# Side-chain swaps in a nanobody against a Bacillaceae group-specific protein

Target, a group-specific protein from Bacillaceae: MANLKDKFTVQDTKELNKRLNRIFYDVTHANTRKTVGVTELQLLGVIDHLCRVSGMLCDMVEQQLEGHIETFDPHSYIEKKLRTAENGISNFLKVKKINLD

Starting nanobody, numbered sequentially along the chain: QVQLVESGGGLVQAGGSLRLSCVVSGSIGRFYRMGWYRQAPGKQRELVAAISSGGFTVYVDSVKGRFTISKDNAKKTVYLQMNSLKPEDTADYFCNLDGYSGVEENVWGQGTQVTVSS

This is the structural model for those sequences.
């Protein structure tokens, strides 16, 4: 049976973290522009929070590969950020009157 | 519990330089954004520069080319090198952590005053 370290290295997780960080940076950079509209800001907020969820999951994989998880309550953090992202996309769809039934 | 302690502010003549430091105490996650914000009297606090945990940097247009944000992971310190200072840069400068910090998610320092005289 394969273990996590058979599928990922610490370096793999650092590279994934860097790619997620680039997305997070691009969102941060876009938020400093005056030309970004209100609904665009709503979607950027969703992306921002998904980056935080993915970043924490990547952090957990990295720490597990290092043999010890220090983060006190990663589940509660992920739950909170994901709920914010869910609310963000829901509000965006309502504003745009997009029906998902 | 995470705390941010700024230092390096002071009085400097226009054209001069200052280096601000922000030392992080406590345990933080590995995915975050740290930044420097500033607030002049009667104005709203505004972003100056930010650096992500991956090392990507963002600057507002008014400081591009003059200010440099950087970090030292071993010292748990974020720096703002401020060159070619102008009187318009006069403000209270605050360090911010936006990311996992235990029970708090958005942590601010107490601020350090920068005054640029002509």
């Amino acid at each position: 049976m394969a273990n996590l370290k058979d599928k990922f290295t610490v370096q793999d997780t650092k590279e994934l973290n860097k790619r997620l960080n680039r997305i997070f940076y691009d969102v941060t950079h876009a938020n400093t522009r005056k030309t970004v509209g209100v609904t665009e800001l709503q979607l950027l907020g969703v992306i921002d929070h998904l980056c935080r969820v993915s970043g924490m999951l990547c952090d957990m994989v990295e720490q597990q590969l290092e043999g010890h998880i220090e983060t006190f309550d990663p589940h509660s953090y992920i739950e909170k950020k994901l709920r914010t992202a869910e609310n963000g996309i829901s509000n965006f769809l309502k504003v745009k009157k997009i029906n998902l039934d | 519990q995470v705390q941010l302690v700024e230092s390096g502010g002071g009085l400097v003549q226009a054209g001069g330089s200052l280096r601000l430091s922000c030392v992080v105490s406590g345990s933080i996650g590995r995915f975050y954004r740290m930044g420097w914000y500033r607030q002049a009297p009667g104005k709203q606090r505004e972003l100056v520069a930010a650096i992500s945990s991956g090392g990507f940097t963002v600057y507002v247009d008014s400081v591009k080319g003059r200010f440099t944000i950087s970090k030292d992971n071993a010292k748990k310190t974020v720096y703002l090198q401020m060159n070619s200072l102008k009187p318009e840069d006069t403000a209270d400068y605050f360090c911010n952590l936006d990311g996992y910090s235990g029970v708090e998610e958005n942590v601010w320092g107490q601020g350090t005053q920068v005054t640029v005289s002509s």

All structures and binding effects here are computed predictions, not experimental results.

## 1. R33K, G54T and V103N

The predicted effect of these three swaps was negative. Nanobody R33, in CDR1, had packed against target F24, hydrogen-bonded to T28 and formed a salt bridge with D48. In CDR2, the G54 backbone had bonded to target N21, while V103 in CDR3 had no stable contact. The candidate could not be placed reliably, leaving the cause open.

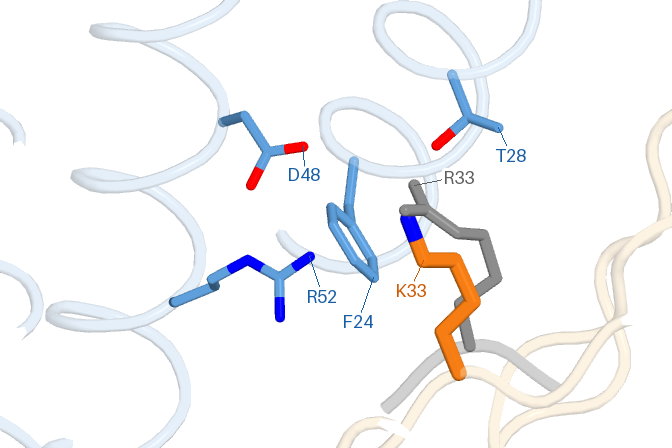
R33K near target F24, T28, D48 and R52, with the old side chain gray, the new one orange and target residues blue. In every panel, a dashed line is a polar contact in that particular model; the text counts only contacts that most of the models share.

## 2. Y32E, R33K and V103N

This combination had a strongly negative predicted effect. Y32 in CDR1 had only grazed target N21 and F24, whereas R33 had held the bridge to target D48. Without a dependable model of the complex, no single swap could be blamed.

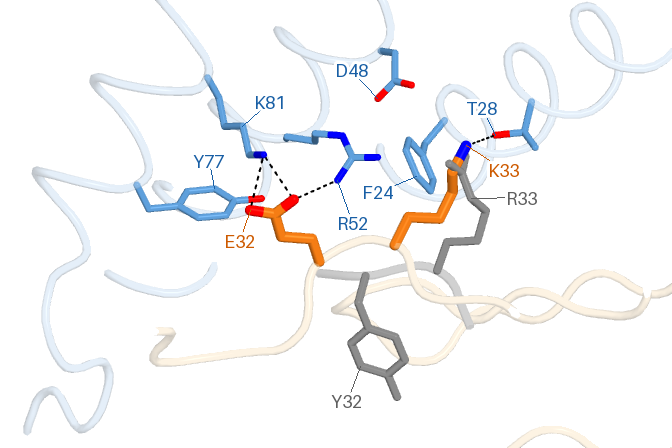
R33K and Y32E with target F24, T28, D48, R52, Y77 and K81.

## 3. Y32M, S52P and E105D

Here the predicted effect was sharply negative, and the binding position was uncertain. Proline cannot reproduce the hydrogen bond from serine 52 in CDR2 to target N21. Aspartate shortens the reach of CDR3 residue E105, which had paired with target K80 and K81. Either change, or the loss of Y32, may have mattered.

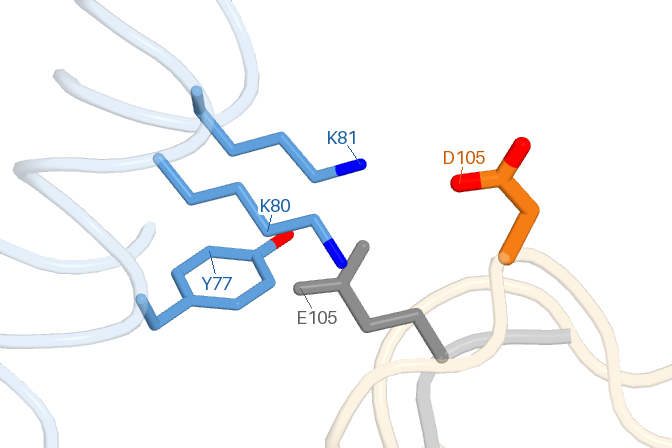
E105D overlaid on the earlier pose, beside target Y77, K80 and K81.

## 4. Y32E

Alone, Y32E produced a large negative predicted effect and no trustworthy pose. The tyrosine's faint target contacts do not explain that. It may have supported CDR1's shape in the starting sequence.

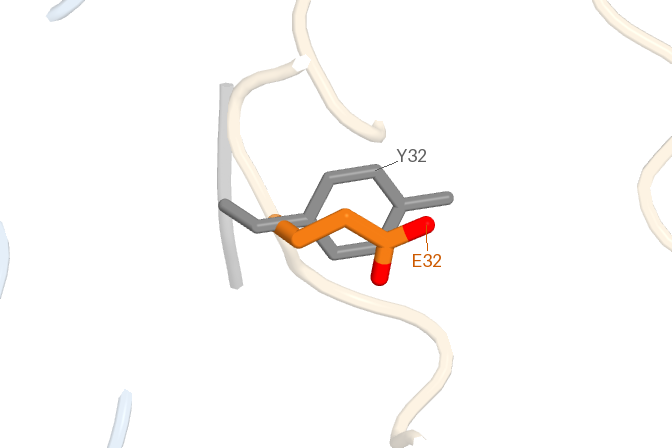
Y32E overlaid on the earlier pose, with no target residue close enough to draw.

## 5. F31V, F56I and V58A

The predicted effect of this trio was strongly negative. F31 in CDR1 had nestled against target L20, N21, F24, C51, R52 and G55. In CDR2, F56 had covered target N21, R22 and Y25, and V58 had met Y25, T28 and H29. Shrinking all three perhaps removed too much packing, though the new arrangement was unresolved.

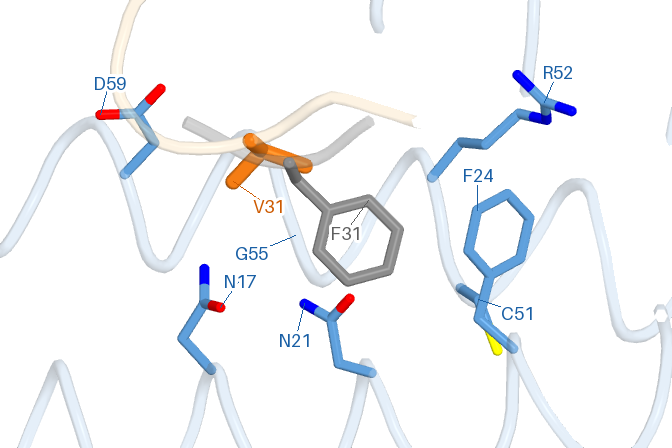
F31V overlaid on the earlier pose, near target N21, F24, C51, R52 and G55.

## 6. V58A, G99P and E105D

These swaps were also markedly negative in predicted effect. They trimmed side chains facing target Y25 and the K80/K81 pair, and stiffened CDR3 at a glycine that had brushed target R52 and Y77. No convincing pose emerged to separate those changes.

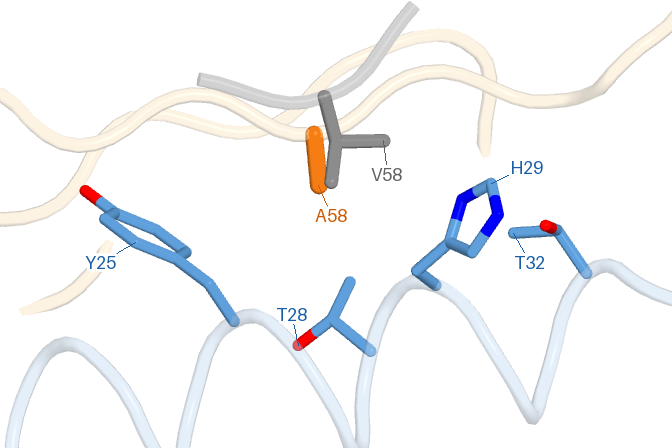
V58A with target Y25, T28, H29 and T32.

## 7. R30E, Y32I and T57R

The predicted effect was heavily negative. R30 in CDR1 had formed salt bridges with target D59, E62 and E66, so a glutamate there might be repelled. Y32 and CDR2 residue T57 had made only glancing contacts. With three swaps and an unreliable pose, repulsion remained a guess.

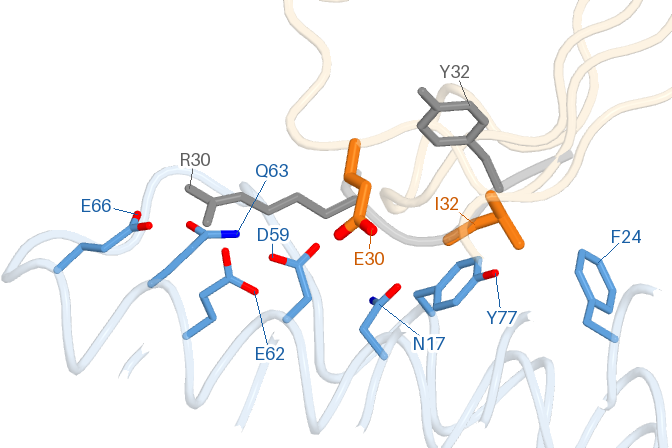
R30E and Y32I overlaid on the earlier pose, near target F24, D59, E62 and E66.

## 8. F31V, Y32E and R33K

Together these had a positive predicted effect, and the candidate became the working design. V31 gave up the phenylalanine's contacts, while E32 packed against target F24 and R52 and made a backbone hydrogen bond to N21. K33 still touched target F24 and T28, but lost the T28 hydrogen bond, the D48 bridge and arginine's close approach to positively charged R52.

Nanobody R30 gained hydrogen bonds to target N17 and the G55 backbone, while losing its backbone bond to D59 and its bridges to E62 and E66. Each swap had appeared in a losing candidate, so the gain seems to have depended on the combination. Perhaps the smaller V31 let CDR1 resettle with E32 against the target.

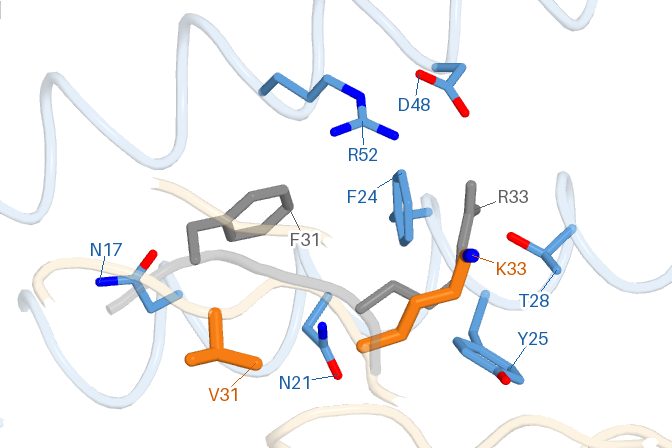
R33K and F31V with target N21, F24, T28, D48 and R52.

## 9. G54T and V103N

On the new working design, this pair's predicted effect was positive, and both swaps were kept. T54 preserved the backbone bond to target N21, added another hydrogen bond to it and packed against K18 and N21. N103 reached target F72, where valine had made no lasting contact. Either could have supplied the gain. Both had been in candidate 1, suggesting that the surrounding CDR1 sequence mattered.

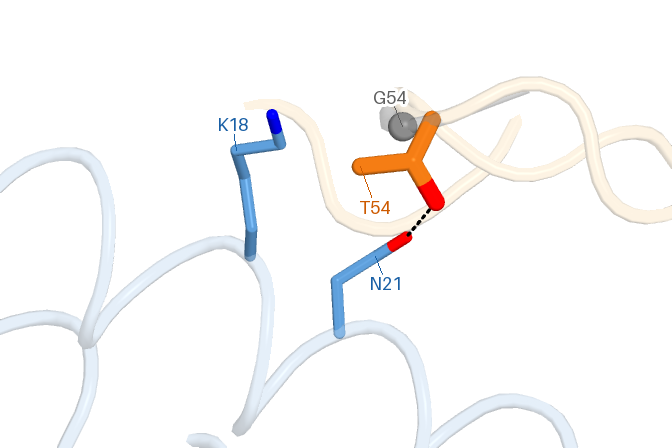
G54T beside target K18 and N21.

## 10. R30P, S52T and G99D

A large negative predicted effect followed these swaps. Proline removed the arginine that had bonded to target N17, G55 and D59. Threonine added a branch at the nanobody's S52 contact with target N21, and aspartate put a charge near target Y77. The complex was too uncertain to apportion the damage.

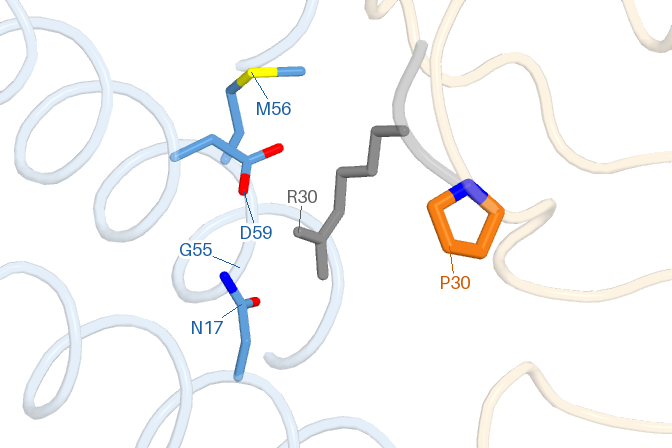
R30P overlaid on the earlier pose, with target N17, G55, M56 and D59.

## 11. R30Y

By itself, R30Y had a strongly negative predicted effect. Tyrosine still packed against target G55, M56 and D59, and even reached Y77. However, the D59 salt bridge and the hydrogen bonds to N17 and G55 disappeared. Extra packing apparently could not replace arginine's charge and hydrogen-bond donors.

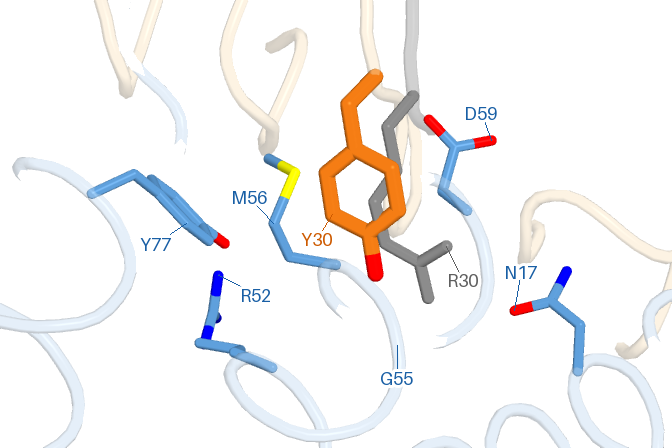
R30Y among target N17, G55, M56, D59 and Y77.

## 12. D98P

The predicted effect of D98P was steeply negative, with no credible pose. This CDR3 aspartate had formed a salt bridge with target R52. Proline both removes the charge and constrains the backbone, and either could account for the result.

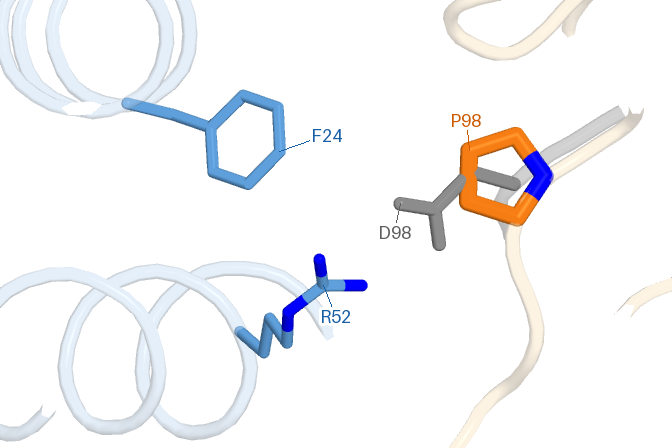
D98P overlaid on the earlier pose, near target F24 and R52.

## 13. R30Q, S53F and Y100F

This candidate's predicted effect was strongly negative. It neutralized R30, replaced a CDR2 serine bonded to target N21 with a bulky ring, and removed the hydroxyl from CDR3 residue Y100, which had bonded to the target D73 backbone. Lost polar contacts are a plausible cause, but the placement was too doubtful to confirm it.

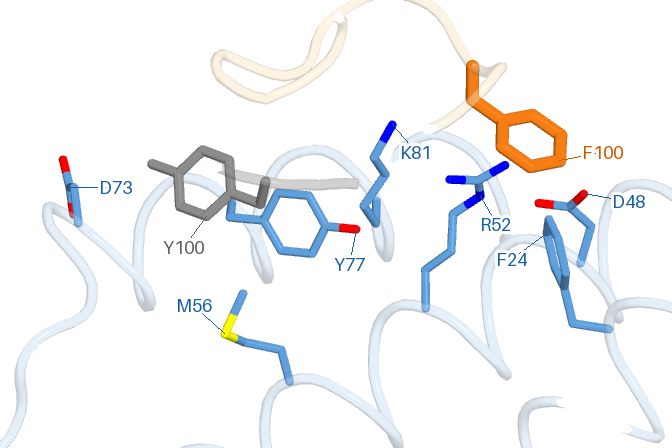
Y100F overlaid on the earlier pose, with target M56, D73 and Y77.

## 14. A50I and S52P

For this CDR2 pair, the predicted effect was deeply negative and the pose unreliable. A50 had no consistent target contact, while S52 had bonded to target N21. Both candidates carrying S52P fared badly, though neither isolated it.

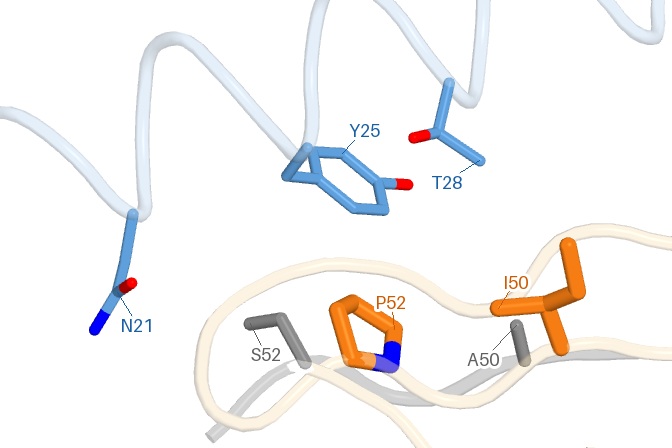
S52P and A50I with target N21, Y25 and T28.

## 15. T54Y

T54Y had a positive predicted effect and joined the working design. Tyrosine gave up threonine's hydrogen bonds to target N21 but packed along N17, K18 and N21. Nanobody F56 gained packing on target K18 and N21, while S53 lost its N21 bond and K33 its T28 contact. Broader coverage of this helix seems to have outweighed those losses.

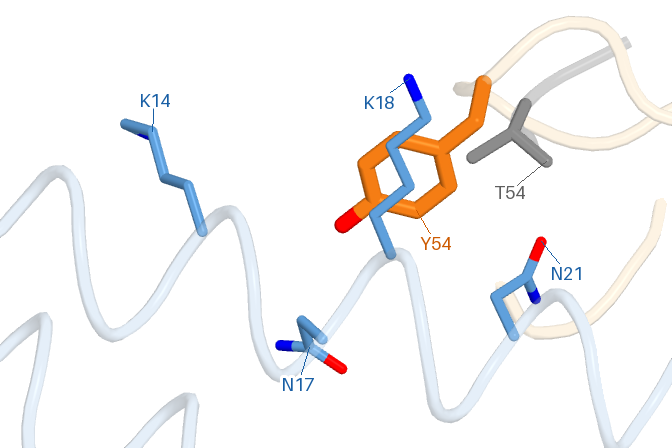
T54Y alongside target K14, N17, K18 and N21.

## 16. Y100T

The predicted effect of Y100T was negative. Tyrosine had packed against target M56, T71, D73 and Y77 and bonded to the D73 backbone, but threonine reached only Y77. Nanobody E105 also lost packing on target Y77 and K80. A new hydrogen bond from nanobody E32 to target Y77 apparently did not compensate.

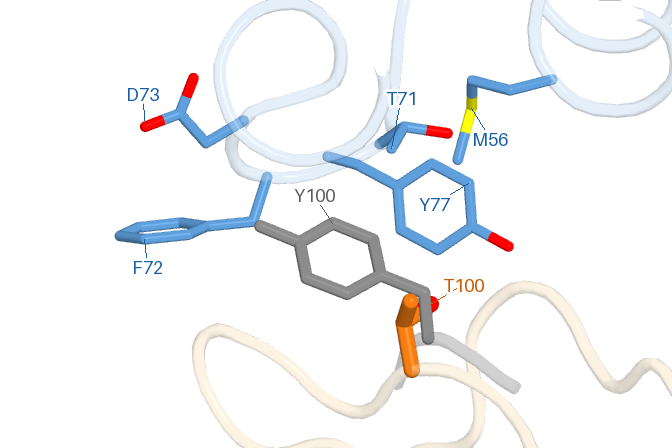
Y100T with target M56, T71, F72, D73 and Y77.

## 17. E32P, Y54W and F56Y

These swaps gave a strongly negative predicted effect and no settled pose. Proline lacks a backbone NH and might have disrupted E32's backbone bond to target N21. The larger side chains at 54 and 56 might instead have crowded the target helix around K18 and N21.

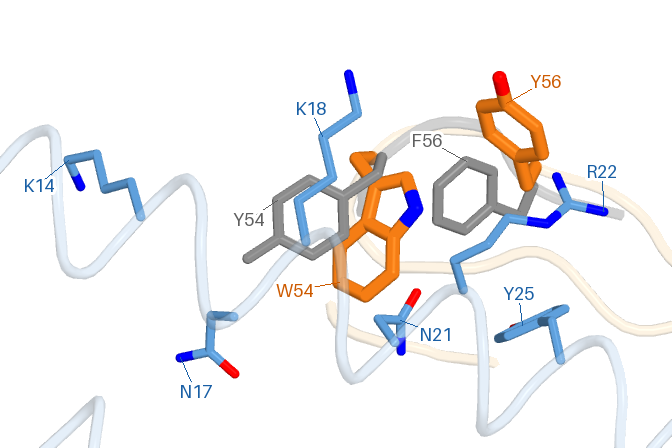
Y54W and F56Y overlaid on the earlier pose, near target N17, K18, N21, R22 and Y25.

## What the predictions favor

Candidate 15 was the best overall, carrying F31V, Y32E, R33K, G54Y and V103N. Its interface was modelled with confidence, and its predicted binding was far better than the start's.

Final sequence: QVQLVESGGGLVQAGGSLRLSCVVSGSIGRVEKMGWYRQAPGKQRELVAAISSYGFTVYVDSVKGRFTISKDNAKKTVYLQMNSLKPEDTADYFCNLDGYSGNEENVWGQGTQVTVSS

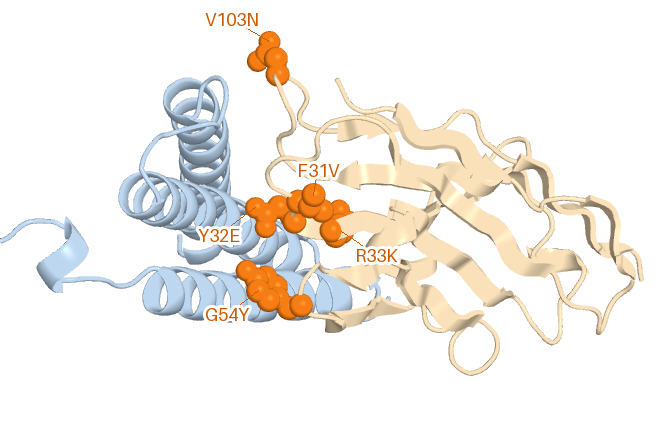
The final complex, with the target pale blue, the nanobody pale orange and side chains that differ from the start as orange spheres.

The predictions favored charged partners at three sites: nanobody R30 for target D59, D98 for target R52, and E105 for target K80 and K81. Single swaps supported the first two, while E105 was only changed alongside other residues.

Along the target helix from N17 to H29, they favored aromatic packing from Y54 and F56, with S52 hydrogen-bonding to N21 and V58 covering Y25, T28 and H29. Position 100 did better with tyrosine's long reach to target M56 and D73 than with threonine. V31, E32 and K33 are best treated as a set, since E32 alone was unfavorable.

The changes to avoid, on these predictions, are removing arginine 30, shrinking tyrosine 100 and introducing proline into the binding loops. Every proline-containing candidate did much worse, although only D98P was tested alone.